The target was a Tim44-like domain-containing protein from Burkholderiaceae.

Target sequence: MKNDKRTDSFLTFARTSFLLMQRLWDAGDMEQIRKLVSARLQSRLERDLAARGDRINHTEVKRLDLELIPNSADEIGATVSVRFRGEMREDTDAAIERFEDIWHFLRIDNNEDGWQIDDIEIVI

Starting nanobody, numbered sequentially like the target: QVQLQESGGGLVQAGGSLRLSCVASGRTSSSDLRVWFRQAPGKERKFVAAIFLGKIEYAESVKGRFTISRDNAKNTVHLQMNSLKPEDTAVYYCHSRQVGKARKYWGKGTQVTVSS

Structure prediction before any mutation:
């Protein structure tokens, strides 16, 4: 473990980002989603981001465990990857479902504290 | 809710080709994960191919022979299966999951039978 405070701070940010994204998707707030994702990810979501969303969905995250992916940070590109594992219920009466995703964060130029979601992998 | 419907299965001789389709309806999204799985008799369901956010992955056993593609206008994902082998015999299932969500949707499956 390199710097426990720095790692804890990033994982807190990653947790917040994950939970915020769930709320924004539930609300159909594509304008706010655009502010959280990199230009690359925006282009891959373009149809969804262009849709005028009034999607009403209620996601409850029941358990959320985070793990920093080893060797994911590099000193030049400032890319950090986090594994998210947990359980969520996607509607009031829906079953609790397990999930595992890997999110890749990209640092905004020369801003150590500014990060965007650059890519999402779903572990199948 | 999302509903998935597979089609295009059938009986084909080894070396032949089939094209499977999976049409999605309901609250679909162009950024949904779309996956093909298959289940051979007496075996567990296994990953075949996926397309998600412009990225494509294949199981090693099908690389070079199968091609996944997506037609967003028709909310349809295809699996082109070439150079089929008896080992490819299985029920093929379409699967979907929305980005950032955990709810999983499955089709009813389509049978593919490859005779020697």
């Amino acid at each position: 473990m390199k710097n426990d405070k720095r790692t804890d701070s990033f994982l807190t940010f990653a947790r917040t980002s994950f939970l915020l994204m769930q709320r924004l998707w539930d609300a159909g707030d594509m304008e706010q989603i655009r502010k959280l994702v990199s230009a690359r990810l925006q282009s891959r979501l373009e149809r969804d981001l262009a849709a005028r969303g009034d999607r009403i969905n209620h996601t409850e995250v029941k358990r959320l465990d985070l793990e920093l992916i080893p060797n994911s940070a590099d000193e030049i590109g400032a890319t950090v990857s986090v594994r998210f594992r947990g359980e969520m219920r996607e509607d009031t009466d829906a079953a609790i479902e397990r999930f595992e995703d890997i999110w890749h964060f990209l640092r905004i130029d020369n801003n150590e504290d500014g990060w965007q979601i650059d890519d999402i992998e779903i572990v199948i | 809710q999302v509903q998935l419907q597979e089609s295009g299965g059938g009986l084909v001789q080894a070396g032949g080709s089939l094209r499977l389709s999976c049409v999605a309806s309901g609250r679909t999204s162009s950024s949904d994960l779309r996956v093909w799985f298959r289940q051979a008799p007496g075996k567990e369901r296994k990953f075949v191919a996926a397309i998600f956010l412009g990225k494509i992955e294949y199981a090693e056993s099908v690389k070079g022979r199968f091609t996944i593609s997506r037609d967003n206008a028709k909310n349809t994902v295809h699996l082109q299966m070439n150079s089929l082998k008896p080992e490819d015999t299985a029920v093929y299932y379409c699967h979907s999951r929305q980005v950032g969500k955990a709810r999983k949707y499955w089709g009813k499956g389509t049978q593919v039978t490859v005779s020697s």

All structures and binding effects described here were predicted by computation, and none was measured.

Following changes of G to L at position 100 and K to S at position 101, both in CDR3, the binder was predicted to bind more strongly. L100 kept the backbone hydrogen bond to target Q22 and added packing against W25, L45, W103 and I120, plausibly filling a hydrophobic pocket that glycine had left empty. S101 gave up lysine's bonds to target D26 and T59 but hydrogen-bonded to E90. The pose also shifted, and neither change could be credited alone. This variant became the baseline.

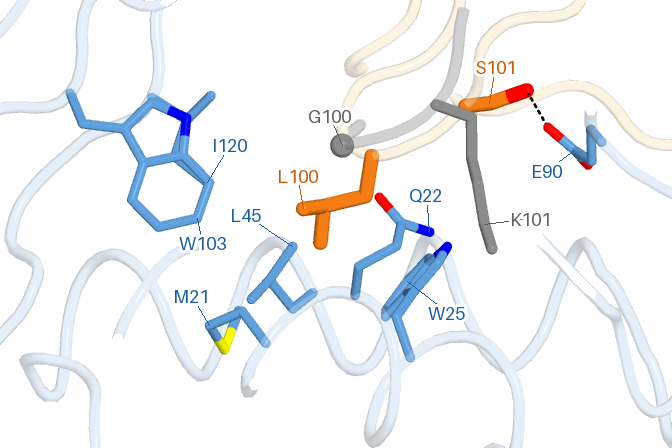
G to L at position 100 and K to S at position 101, with old side chains gray, new ones orange and target residues, including W25, L45 and E90, blue. In every panel, a dashed line is a polar contact in that particular model; the description keeps to bonds found in a majority of the models.

With F to W at position 52 in CDR2 and L to Y at position 100, predicted affinity sank far below the baseline. W52 added contact with target I120. Y100 hydrogen-bonded to target R44 but lost Q22 and W103, suggesting that its hydroxyl suited the pocket poorly. Neither change was kept.

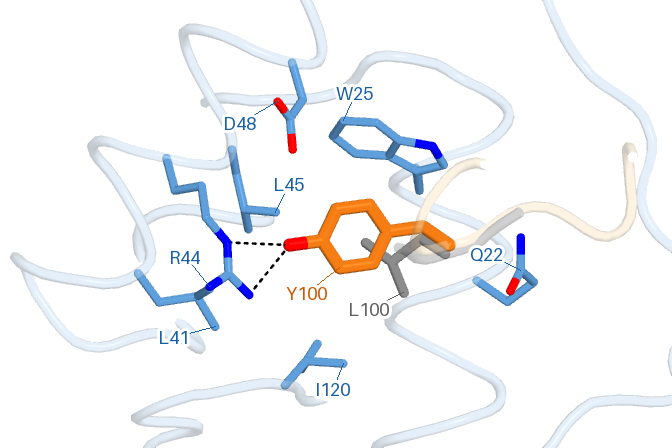
L to Y at position 100, with target W25, R44, L45 and I120.

Once F to Q at position 52 and L to F at position 100 were introduced, the nanobody became a tighter binder in the model. The Q52 amide hydrogen-bonded to the backbone of target I120 and I122, which a phenyl ring cannot do. F100 retained leucine's contacts and also packed against target M21 and Q22. Both changes entered the baseline.

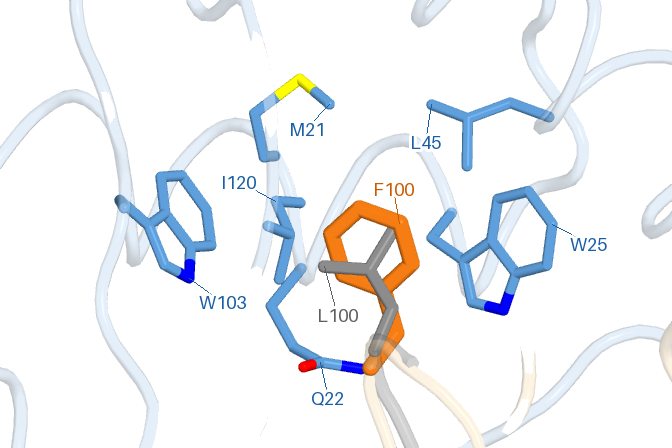
L to F at position 100, with target M21, Q22, W25 and W103.

Following F to W at position 100 and K to Y at position 104, predicted binding was far weaker. No reliable pose emerged, so the new contacts were unknown. Tryptophan may have been too large for the pocket, and tyrosine could not reproduce the salt bridge from K104 to target E97. The pair was discarded.

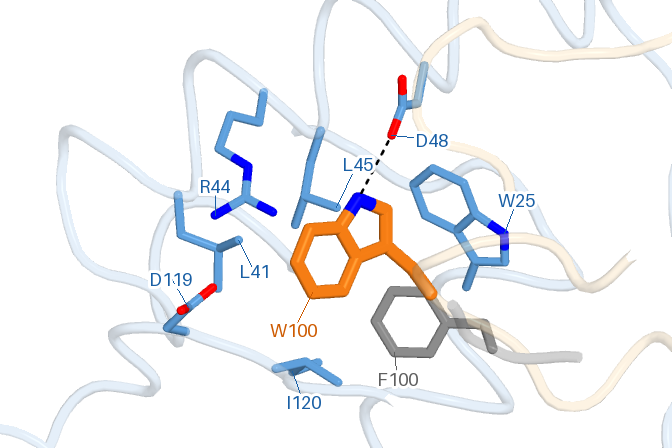
F to W at position 100, with target W25, R44, L45 and I120.

The variant with R to I at position 97 in CDR3 probably fell below the baseline in computed affinity. I97 still packed against target I122 but lost the salt bridge to D101 and the hydrogen bond to the E100 backbone. Binder contacts at A102 and R103 changed too, so the cost may have involved the wider loop. Arginine was retained.

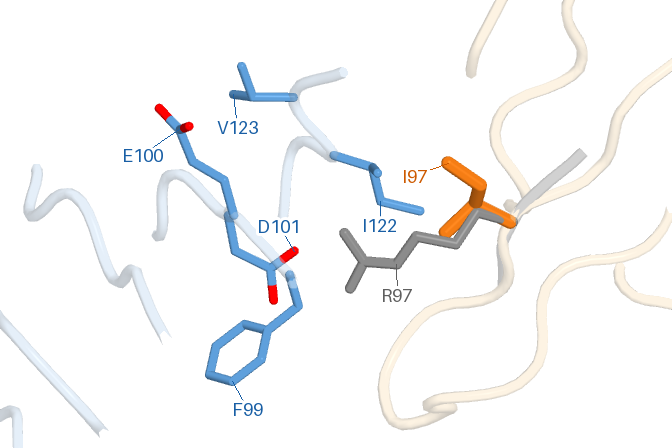
R to I at position 97, with target E100, D101 and I122.

Once S to H at position 29 in CDR1 and F to Y at position 100 were introduced, the model gave a much weaker binder. H29 rested against target D48 without serine's hydrogen bond. Y100 bonded to D48 while losing M21, Q22 and W103, as though its hydroxyl had drawn the ring toward the pocket's polar rim. The baseline stood.

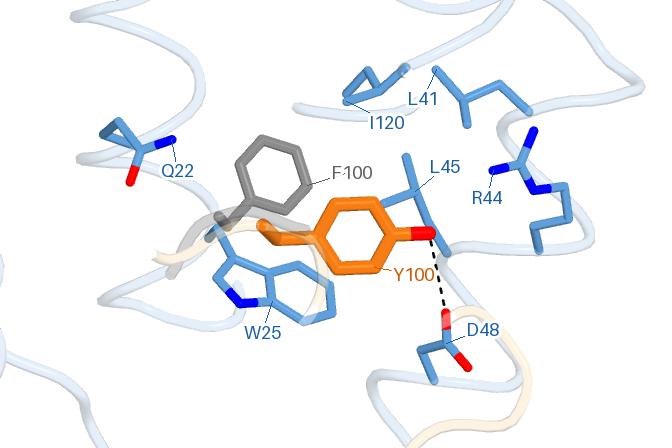
F to Y at position 100, with target Q22, W25, L45 and D48.

Following S to D at position 30 and F to Y at position 100, the binder was expected to bind far more weakly. D30 lost serine's hydrogen bonds to target R47 and D48 and only grazed the latter. Y100 bonded to target R44 and D48, again abandoning M21, Q22 and W103. This recurring pattern implicated tyrosine, although it had not been tested alone. Both changes were dropped.

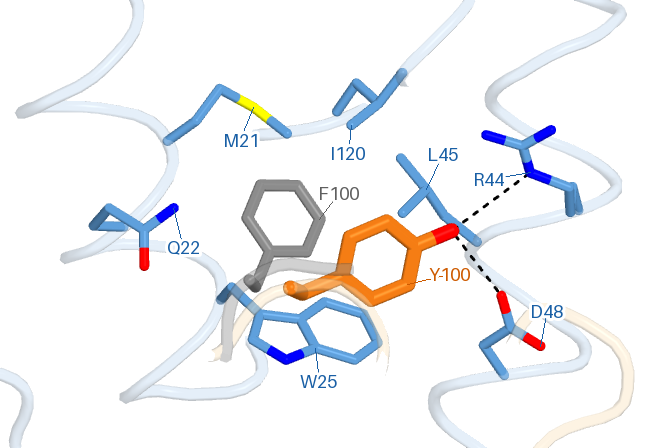
F to Y at position 100, with target M21, R44, D48 and I120.

With L to W at position 53 in CDR2 and R to L at position 97, predicted affinity stayed about level with the baseline. W53 lay against target R44, as leucine had. L97 kept the packing on target I122 but lost the bonds to E100 and D101. Those bonds thus appeared dispensable here, unless W53 compensated, and the contacts did not explain the difference from isoleucine. The pair was not adopted.

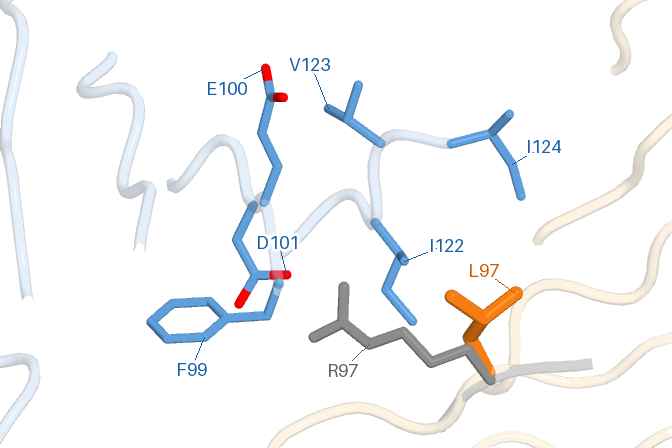
R to L at position 97, with target E100, D101 and I122.

Once K to R at position 55 in CDR2 was introduced, the nanobody became a tighter predicted binder. Lysine had formed salt bridges with target D119 and E121, whereas arginine bridged to D119 and packed against E121. Its broad, flat guanidinium group may have fitted this acidic strand better, although the contacts alone did not account for the gain. The change was carried forward.

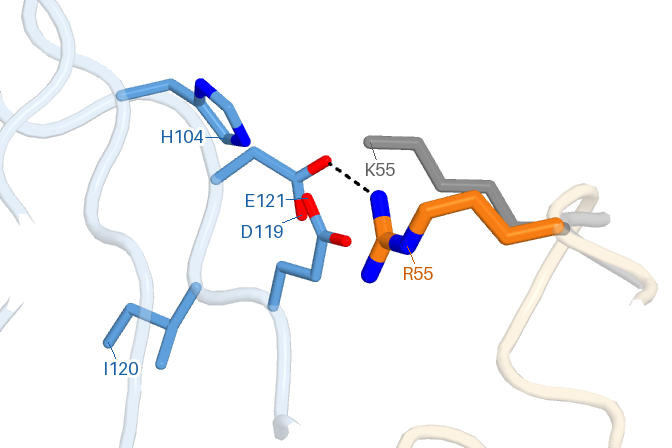
K to R at position 55, with target D119, I120 and E121.

Following A to I at position 50 in CDR2, modelled binding was about as strong as before. Both side chains packed against the target's terminal I124, so the added bulk found no new partner. Binder R55 exchanged its D119 salt bridge for a hydrogen bond to the target's I122 backbone. Alanine stayed.

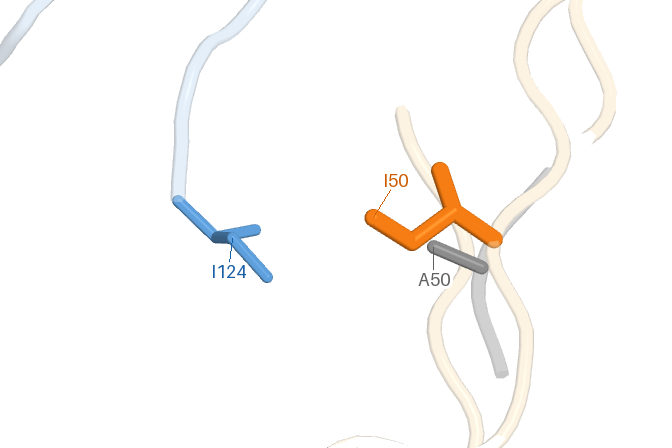
A to I at position 50, with target I124.

The variant with R to V at position 27 and S to D at position 30 probably matched the baseline in computed affinity. V27 still touched target R52 and lost both the packing and the likely charge repulsion with target R55. D30 formed a salt bridge with target R47 and kept the backbone bond to D48. Such exposed charge interactions may have contributed little overall. Neither change was retained.

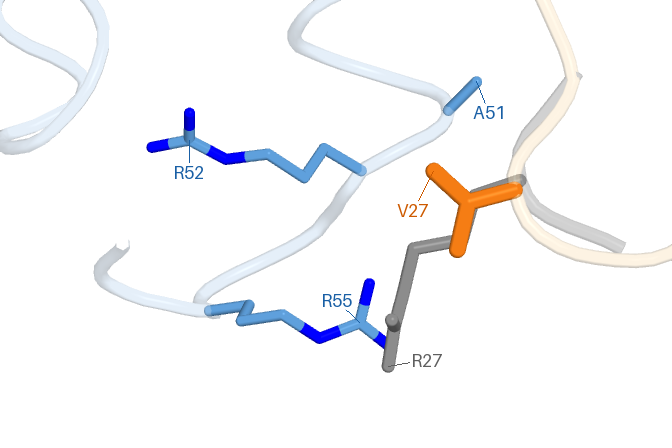
R to V at position 27, with target A51, R52 and R55.

Once S to T at position 30 was introduced, the binder was predicted to be neither tighter nor weaker. Its hydrogen bond to target D48 came from the backbone and survived the change, while the extra methyl group gained no contact. Serine was kept.

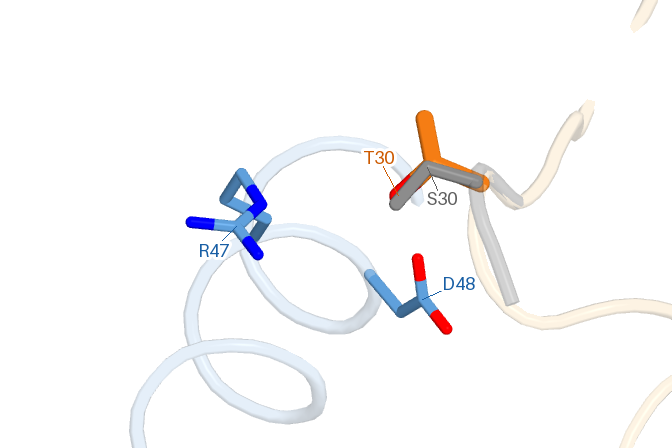
S to T at position 30, with target R47 and D48.

Following S to Y at position 29 and D to F at position 32, predicted binding weakened sharply. F32 packed against target L41, R44 and L45, where aspartate had made no stable contact. However, Y29 had no lasting partner, and binder positions 29 and 30 both lost their bonds to target D48. Binder Q52 also lost its bond to I120. The new packing apparently could not offset these losses, and the pair was rejected.

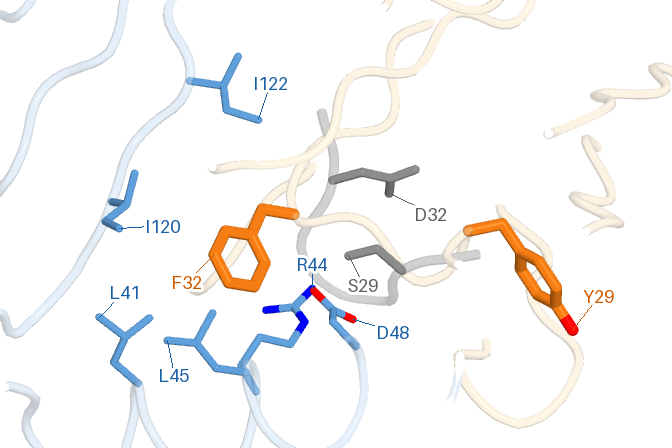
D to F at position 32 and S to Y at position 29, with target L41, R44, L45 and D48.

With L to Y at position 33 in CDR1 and Q to Y at position 98 in CDR3, expected affinity dropped far below the baseline. Y33 kept leucine's contact with target I122 but lost I124, and Y98, like glutamine, only brushed I122. Binder D32 gained salt bridges to target R44 and R47, but S29 and Q52 lost bonds to D48 and I120, respectively. The added bulk may have displaced the loops. The baseline was unchanged.

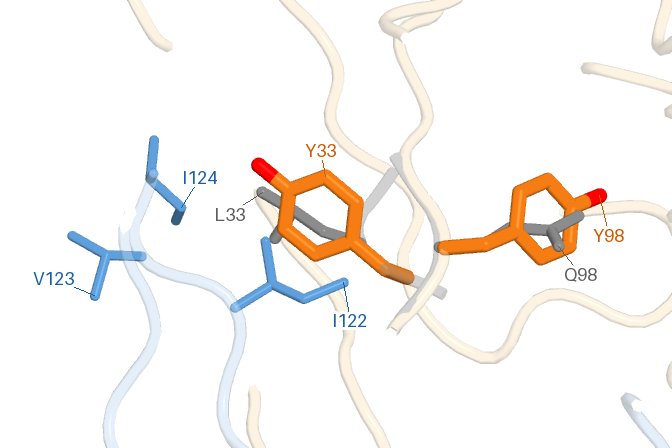
L to Y at position 33 and Q to Y at position 98, with target I122, V123 and I124.

Once S to F at position 29 and A to M at position 102 were introduced, the model gave a far weaker binder. F29 traded the hydrogen bond to target D48 for packing on W25, D48, A51 and R52. M102 reached only alanine's partners, target M88, E90, E97 and F99, while nearby CDR3 residues lost hydrogen bonds to the target backbone. Either larger side chain could have been responsible, and neither was kept.

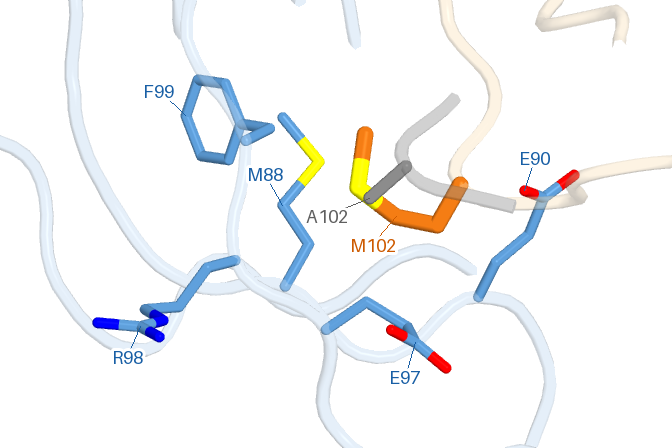
A to M at position 102, with target M88, E90, E97 and F99.

Following F to L at position 100, predicted binding was about unchanged. Leucine reached the same target residues, M21, W25, L45, W103 and I120, and kept the backbone bond to Q22. The pocket therefore seemed not to require an aromatic ring, which suggested that Q52 had supplied much of the earlier joint gain. Phenylalanine remained in the baseline.

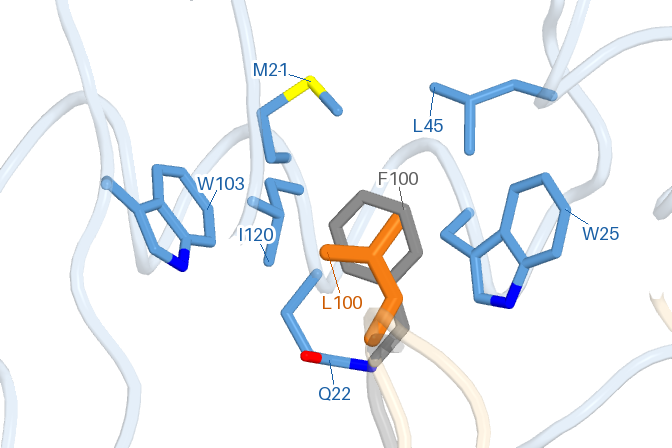
F to L at position 100, with target M21, W25, L45 and W103.

The variant with F to V at position 100 probably lay far below the baseline in computed affinity. Valine kept the backbone bond to target Q22 but packed only against W25, losing M21, L45, W103 and I120. It was apparently too short to fill the pocket and was not adopted.

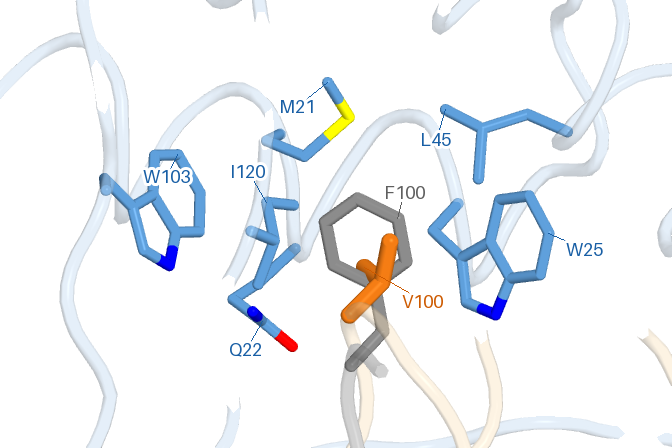
F to V at position 100, with target M21, W25, L45 and I120.

The best design overall carried F to Q at position 52, K to R at position 55, G to F at position 100 and K to S at position 101. It was predicted to bind far more strongly than the starting nanobody, with a confidently modelled interface.

Final sequence: QVQLQESGGGLVQAGGSLRLSCVASGRTSSSDLRVWFRQAPGKERKFVAAIQLGRIEYAESVKGRFTISRDNAKNTVHLQMNSLKPEDTAVYYCHSRQVFSARKYWGKGTQVTVSS

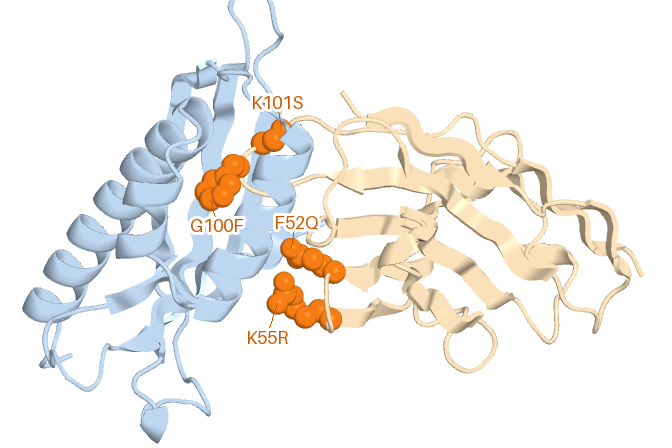
The final complex, with the target pale blue, the binder pale orange and side chains that differ from the start as orange spheres.

Above all, the predictions favored F or L at binder position 100, filling the target pocket formed by M21, W25, L45, W103 and I120. Valine appeared too small, and every variant with Y or W there fared badly, though always alongside another change. Along the target's terminal strand, they favored Q52 for backbone hydrogen bonds, R55 beside acidic D119 and E121, and L33 against I122 and I124. The rest of CDR3 was best served by R97 near target D101, small S101 and A102 near E90, and K104 paired with E97. In CDR1, S29 held target D48, while position 30 tolerated modest changes. The predictions argued against I at position 97 and, on evidence from paired changes only, against added bulk at positions 29, 32, 33, 98 and 102.